Side-chain swaps in a minibinder against an enoyl-CoA hydratase/isomerase family protein

The target was a bacterial enoyl-CoA hydratase/isomerase family protein.

Target sequence: MAIKQWGLDRNMAFVIFEKDDNILRVSLNRKSVFNAVNTQVLKELASGIKEHGGDSNIKALMLFGQGGCFASGADIKELTGLDEEGIRKFHRLREKTFSLLEKFPSPTFAAIEKYALGTGLELALCCDFRIAGDNAQLGVPSSKLGIVESYEYITRLVKAVGPFQTKKLIMSGERIDADTAFKIGLIEEITPPDTLFERAESLLANIVNNSGIAMRLSKKAVEVCTKDPNLFYVSDTAGLMVSSLRAEDFKEGTKAFLEKRNAKFK

Starting binder sequence: SEEEKNIKRAKNLVRALISEYSLETGNEEYDDLDASFYKKLFSKKNIKKFVKLYKKVAKAGSEKDAKKYEKEMMEIVKKEVEKAK

Predicted structure:
Amino acid sequence: MAIKQWGLDRNMAFVIFEKDDNILRVSLNRKSVFNAVNTQVLKELASGIKEHGGDSNIKALMLFGQGGCFASGADIKELTGLDEEGIRKFHRLREKTFSLLEKFPSPTFAAIEKYALGTGLELALCCDFRIAGDNAQLGVPSSKLGIVESYEYITRLVKAVGPFQTKKLIMSGERIDADTAFKIGLIEEITPPDTLFERAESLLANIVNNSGIAMRLSKKAVEVCTKDPNLFYVSDTAGLMVSSLRAEDFKEGTKAFLEKRNAKFK
Amino acid sequence: SEEEKNIKRAKNLVRALISEYSLETGNEEYDDLDASFYKKLFSKKNIKKFVKLYKKVAKAGSEKDAKKYEKEMMEIVKKEVEKAK
């Protein structure tokens, strides 16, 4: 759409949702501030995820930033104006929003170029998978700003890279490059910057050919096992597996395999 | 198609307006709208109205005129919130 840019920051969404076939594409749209995360970004992200969260036709979500940057962090100008209660409100909104993204039923991918810093990195950590351009810079500059991150953020870091690398990131406040991020397990793949989105689309195209039901149940099962690794609170350990064997997708998947063709799942 | 793009753009603007309204008024009820509400909000009838208003926002010659049409979009939202009670 070639429309006037007369008040883009005020009159366009800060978070854009575009559903196309089986893929929900979600992008941050505050280019002028490197997609800094403010209260409105969090509210828009939460509302869009709530709108789409029950749509079983969505087999994958891709999260990225408009304008050549993923997200530069929290909007510091907004934060400096808050008292203690304001900071607690912001934290509750941020955690509610990020929990919604983490619990999105289908696989989620973050495609990271340039900055993924502070709250921007936390947002990327809420996705199941992260790939980055080789121009990426990732970090948690909290110590350089005198900020101590929430336990929710710290636990997301620990789950991704372990406590040692988490201490390095948050205590040094230094940015790391894509190679270092890959080596410590923060991202799973590096691309040239000009091919990042082509590669992301290829990954999405492959995964949407899988059974959506199987992927959603598998994602939930991984969460259960993460929270309860000894299975103390799971009454039927085979339940999801047995359930899947009765589903139409299992019938189609096995029929396609025996016929040496690609399965066509619903 | 161009109409499908305008539907997507109108929906994104409506979500942004809901978020802005919640922030400006402190009315957190607008933060708790769920998928069922959005399905009713984005009914065929309402989408037609939202797209028409979105096009007026896009062609507005001033911020004042754009805000007028955005306010009309938000009135539709407010009516749907009242119905959901």
């Amino acid at each position: 759409m070639a429309i006037k840019q007369w008040g883009l920051d005020r009159n366009m969404a800060f978070v854009i949702f575009e559903k196309d076939d089986n893929i929900l594409r979600v992008s941050l749209n505050r280019k002028s501030v490197f997609n800094a995360v403010n209260t409105q970004v969090l509210k828009e992200l939460a509302s869009g995820i709530k709108e789409h969260g029950g749509d079983s036709n969505i087999k994958a979500l891709m999260l990225f930033g408009q304008g050549g940057c993923f997200a530069s962090g929290a909007d510091i100008k907004e934060l400096t104006g808050l008292d203690e209660e304001g900071i607690r409100k912001f934290h509750r909104l941020r955690e509610k929003t990020f929990s919604l993204l983490e619990k999105f039923p289908s696989p989620t991918f973050a495609a990271i170029e340039k900055y993924a810093l502070g709250t921007g990195l936390e947002l990327a950590l809420c996705c199941d998978f992260r790939i980055a351009g080789d121009n990426a810079q990732l970090g948690v500059p909290s110590s350089k700003l005198g900020i101590v991150e929430s336990y929710e953020y710290i636990t997301r870091l620990v789950k991704a890279v372990g406590p040692f690398q988490t201490k390095k990131l948050i205590m040094s406040g230094e940015r790391i490059d894509a190679d270092t991020a890959f080596k410590i397990g923060l991202i799973e793949e590096i691309t040239p910057p000009d091919t990042l989105f082509e590669r992301a689309e290829s990954l999405l195209a492959n995964i949407v050919n899988n059974s959506g039901i199987a992927m959603r149940l598998s994602k939930k099962a991984v969460e259960v096992c993460t929270k309860d690794p000894n299975l103390f609170y799971v009454s039927d350990t085979a339940g999801l597996m047995v359930s899947s064997l009765r589903a139409e997708d299992f019938k189609e998947g096995t029929k396609a395999f025996l016929e040496k063709r690609n399965a066509k799942f619903k | 198609s161009e109409e499908e793009k305008n539907i997507k753009r109108a929906k994104n603007l409506v979500r942004a307006l809901i978020s802005e309204y919640s922030l400006e008024t402190g009315n957190e009820e607008y933060d708790d709208l769920d998928a069922s509400f959005y399905k009713k909000l984005f009914s065929k009838k309402n989408i037609k109205k939202f797209v028409k208003l979105y096009k007026k926002v896009a062609k507005a010659g001033s911020e004042k005129d754009a805000k007028k049409y955005e306010k009309e979009m938000m009135e539709i939202v407010k009516k749907e919130v009242e119905k959901a009670k």

All structures and binding outcomes here were predicted by computation, and none was measured in an experiment.

The first candidate carried A16L in binder helix 1, where alanine rested against target A13 and E44 and made a backbone hydrogen bond to target Q40. The swap was predicted to destabilize the complex, so the starting design remained the current lead. The variant could not be placed reliably, perhaps because leucine needed more room than this spot offered.

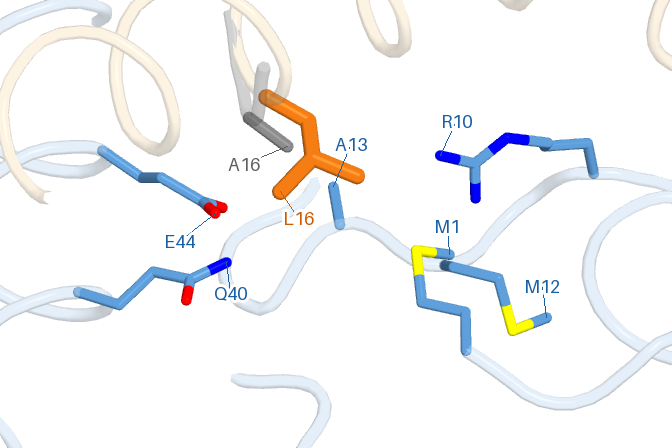
A16L near target A13, Q40 and E44, with the old side chain gray, the new one orange and target residues blue. The close-ups each come from a single predicted structure, whose polar contacts are dashed; the text follows the consensus of the predictions, so the two can differ.

K49I replaced a helix 3 lysine that had no lasting contact with the target. It was predicted to be tolerated without benefit and was not kept. Isoleucine did not engage the target either, which probably explained the indifference.

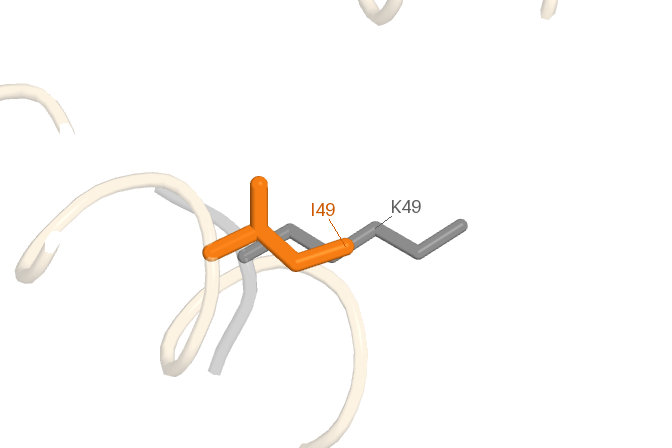
K49I, with no target residue near enough to draw.

In helix 1, L23I changed a leucine lying against target T39 and K43. This candidate was predicted to be advantageous and became the current lead. Isoleucine kept both contacts and added target Q40, while binder E70 gained a salt bridge to target R10. Branching closer to the backbone may have fitted this patch better.

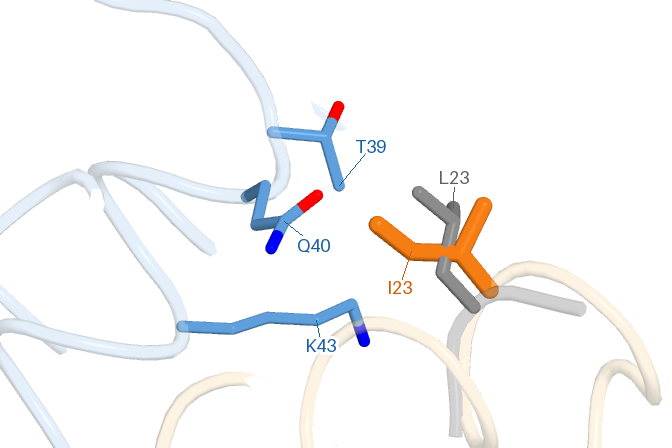
L23I beside target T39, Q40 and K43.

One helical turn away, E20L replaced a glutamate that only grazed target Q40. Predicted to stabilize the complex, the swap was carried forward. Leucine settled against that glutamine, suggesting that a nonpolar side chain made better use of its methylene groups than a carboxylate had.

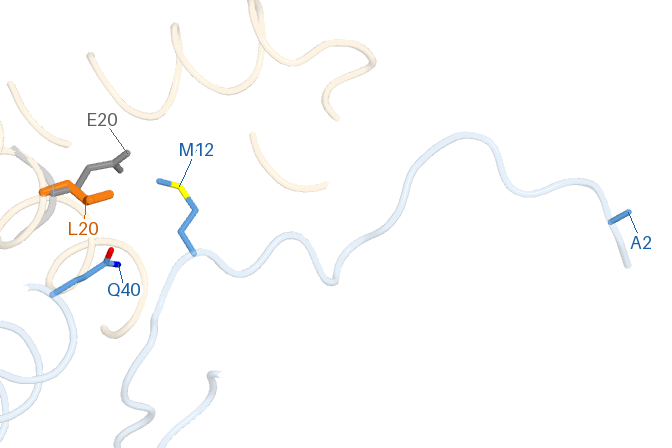
E20L with target A2, M12 and Q40.

R15D reversed the charge of a helix 1 arginine that leaned on target F17 and formed a salt bridge with target E51. It was predicted to be severely damaging and was dropped. No dependable binding geometry emerged, but a short acidic side chain would plausibly lose the packing and repel the glutamate.

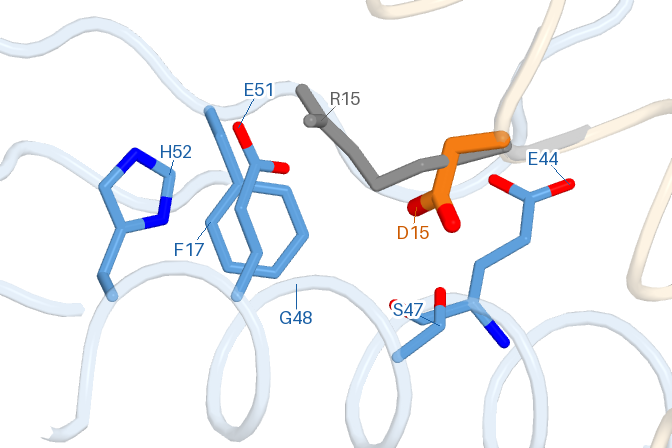
R15D laid onto the earlier design's pose, with target F17, S47 and E51 among its neighbors.

In helix 4, A66L enlarged an alanine that touched target R10. The complex was predicted to be strongly destabilized, and the current lead stood. Leucine found no stable partner and the binder shifted. Binder K8 traded its salt bridge with target D20 for a hydrogen bond to the target K19 backbone, and binder R15 picked up target E44 and G48. Binder S19 and Y38 lost their contacts with target E44 and E51, respectively. A larger hydrophobic group seemed poorly suited to the arginine's surroundings.

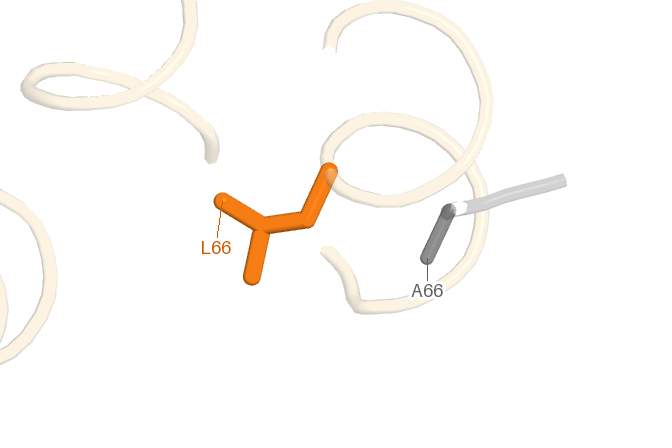
A66L with the old binder laid onto the new pose and no target residue close enough to show.

Y38M+E63K altered a helix 2 tyrosine resting on target S47 and E51, along with a helix 4 glutamate paired with target R10. Together they were predicted to be highly damaging, and neither was retained. Methionine kept only target E51, which binder A35 now also touched, and binder S22 lost its packing against target K43. The new lysine lay against target W6 and R10, bringing two positive charges together. Repulsion, loss of the aromatic ring or both could have been responsible.

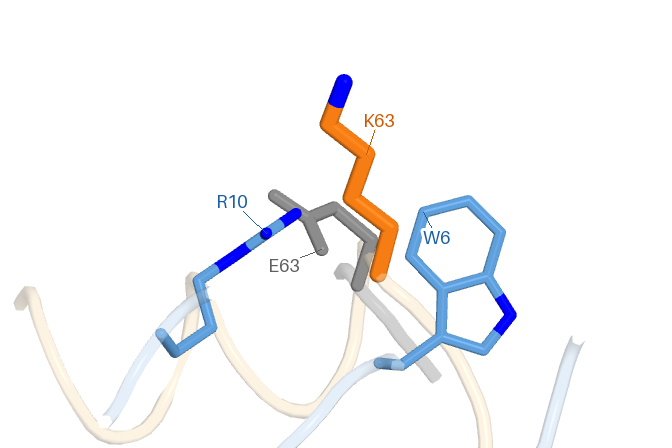
E63K next to target W6 and R10.

A16K put a long, charged side chain where the helix 1 alanine met target A13. This was predicted to destabilize the complex greatly, so alanine stayed. The model gave no trustworthy placement. As with leucine, crowding was a likely cause, possibly compounded by partial burial of a charge.

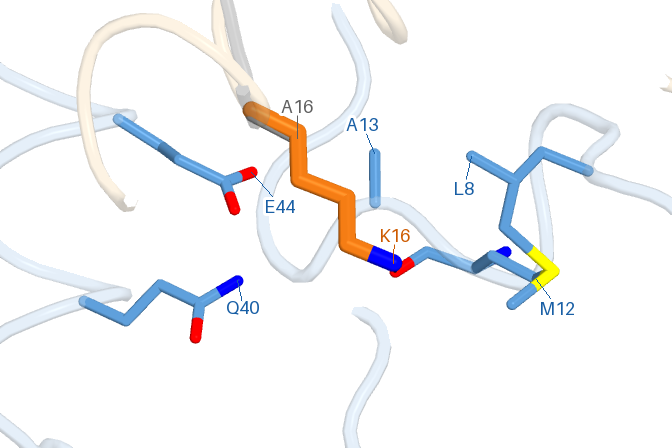
A16K among target L8, M12, A13, Q40 and E44.

The swap D31W fell in a binder loop, where aspartate formed a salt bridge with target K43 and a backbone hydrogen bond with target K50. The candidate was predicted to be very damaging and was set aside. Its position on the target was uncertain, but tryptophan presumably sacrificed the charge pairing while adding bulk between the lysines.

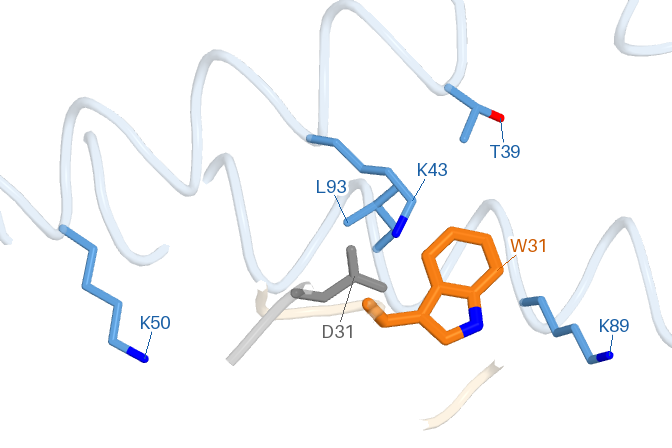
D31W with target T39, K43, K50, K89 and L93.

I23L+A66D restored leucine where binder I23 touched target T39, Q40 and K43, and placed an acid where binder A66 met target R10. The pair was predicted to be tolerated, leaving the current lead unchanged. Leucine lost target Q40, while aspartate formed a salt bridge with target R10 and binder E70 lost its own. Along helix 1, binder A16 regained target Q40 and E44, S19 hydrogen-bonded to the backbone of target K43, and S22 stopped packing against that lysine. Aspartate may have offset the loss of isoleucine, although it was never tested alone.

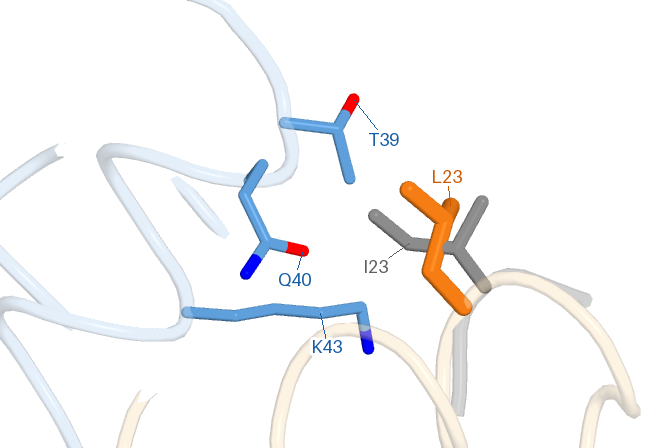
I23L alongside target T39, Q40 and K43.

Y54T removed an aromatic ring from helix 3, at a position without persistent target contacts. Predicted binding was essentially unchanged, and tyrosine was retained. Threonine also made no regular contact, consistent with a position that contributed little to the interface.

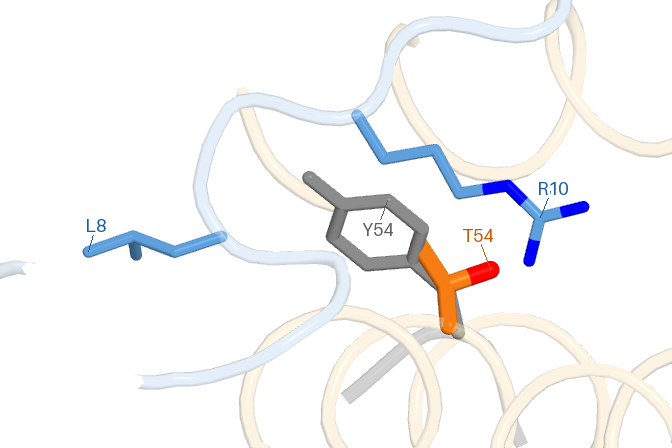
Y54T with target L8 and R10.

Early in helix 1, K8T replaced the lysine that formed a salt bridge with target D20. The swap was predicted to be advantageous and joined the current lead. Threonine nestled against E18 on a target strand, binder L13 gained contact with target N11, and binder A66 lost target R10. Close packing by a short side chain may have been worth more than a flexible ion pair.

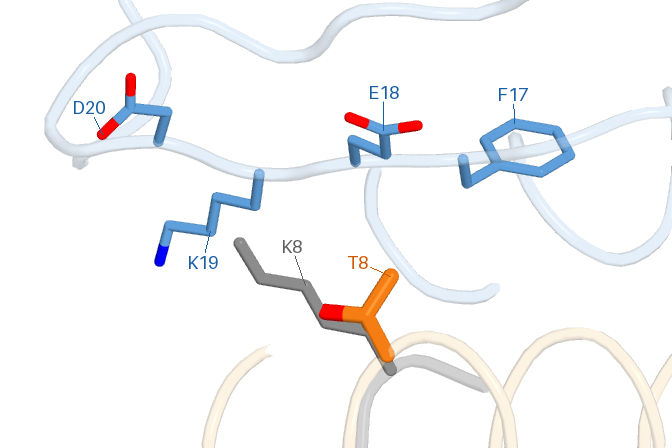
K8T beside target F17, E18, K19 and D20.

R9K+S19A changed two helix 1 residues. The arginine had no consistent partner on the target, whereas the serine touched target K43 and hydrogen-bonded to the backbone of target E44. The combination was predicted to stabilize the complex, and both swaps were kept. The new lysine remained unengaged, and alanine preserved the packing without the hydrogen bond. The contacts did not explain the gain. Alanine's preference for helices might have helped, but neither swap was isolated.

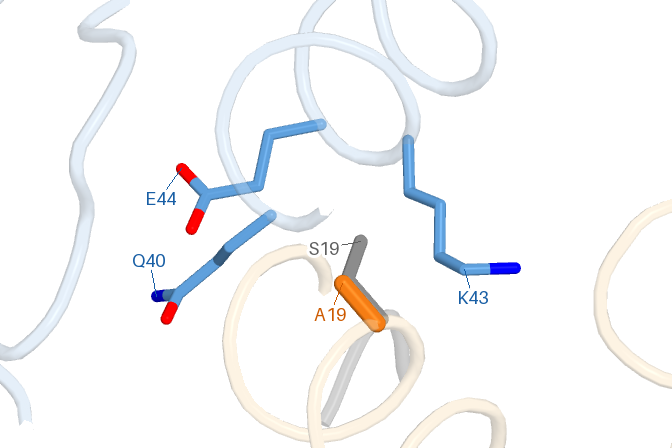
S19A near target Q40, K43 and E44.

A16L was then tried on this updated lead, in which the binder alanine touched target A13. Again it was predicted to be damaging and was not adopted. Leucine reached target A13 and E44, and binder Y38 gained target K50, but binder L20 came away from target Q40. The extra bulk seemed to buy local contact at the expense of neighboring packing.

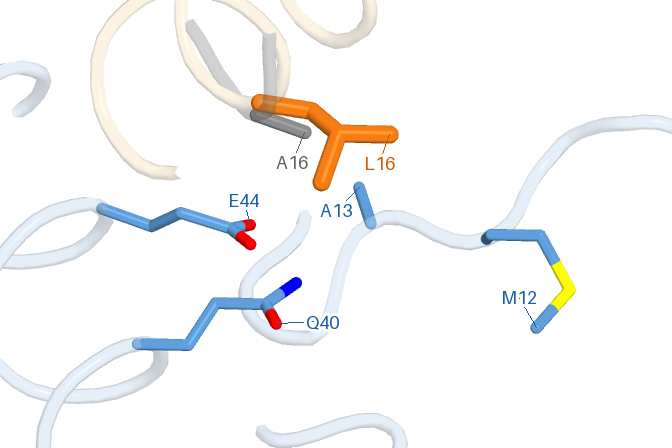
A16L among target M12, A13, Q40 and E44.

A19W introduced an indole ring where the helix 1 alanine sat against target K43. It was predicted to destabilize the complex severely, and the current lead held. No reliable arrangement was found. Since serine and alanine had both been accommodated, tryptophan was probably too large to fit against the target helix.

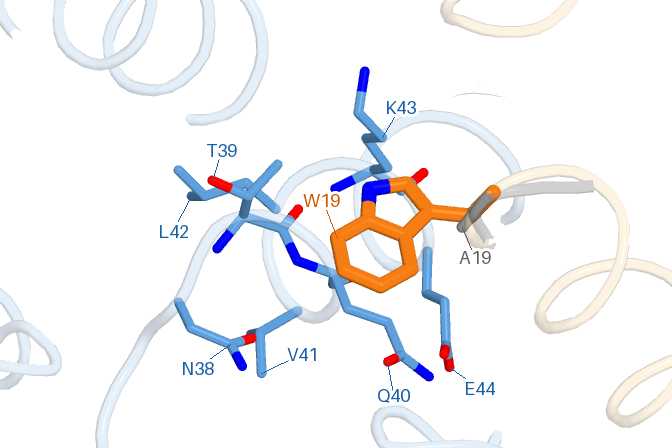
A19W laid onto the earlier design's pose, with target residues N38 through E44.

The best design overall carried K8T+R9K+S19A+E20L+L23I. It was predicted to bind far better than the starting design, with a confidently modelled interface.

Final binder sequence: SEEEKNITKAKNLVRALIALYSIETGNEEYDDLDASFYKKLFSKKNIKKFVKLYKKVAKAGSEKDAKKYEKEMMEIVKKEVEKAK

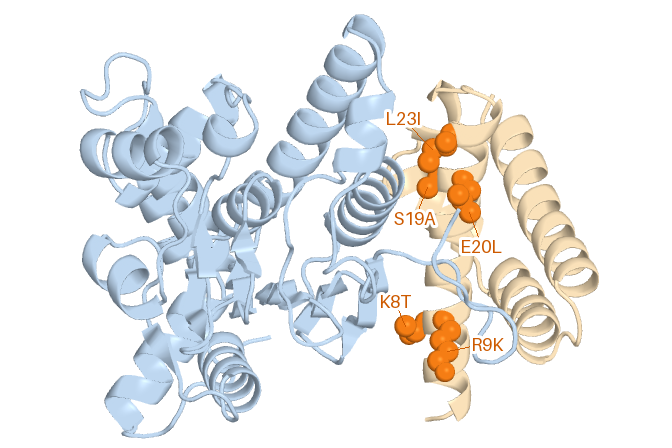
The whole final complex, with the target pale blue, the binder pale orange and side chains that differ from the start as orange spheres.

The predictions favored a binder whose helix 1 lay close against the target, with small residues at positions 16 and 19 and medium-sized aliphatic ones, L20 and I23, covering the patch formed by target T39, Q40 and K43. Toward the target strand, they preferred threonine to lysine at binder position 8. Binder N12, never varied, touched target I16 and hydrogen-bonded to the backbone of target F17.

Around that helix, the favored design matched the target's charges. Binder K11 and R15 paired with target E51, while binder E28, D31, D32 and E70 met target K89, K43, K96 and R10, respectively. Of these binder positions only 15 and 31 were tested, and the results argued for keeping a long basic side chain at the former and an acid at the latter. Binder Y38 and F42 added aromatic packing around target E51, whereas the helix 3 swaps made little difference. The predictions weighed against bulk at binder positions 16, 19 and 31, an acid at 15 and leucine at 66, and against combining loss of the ring at 38 with a positive charge facing target R10.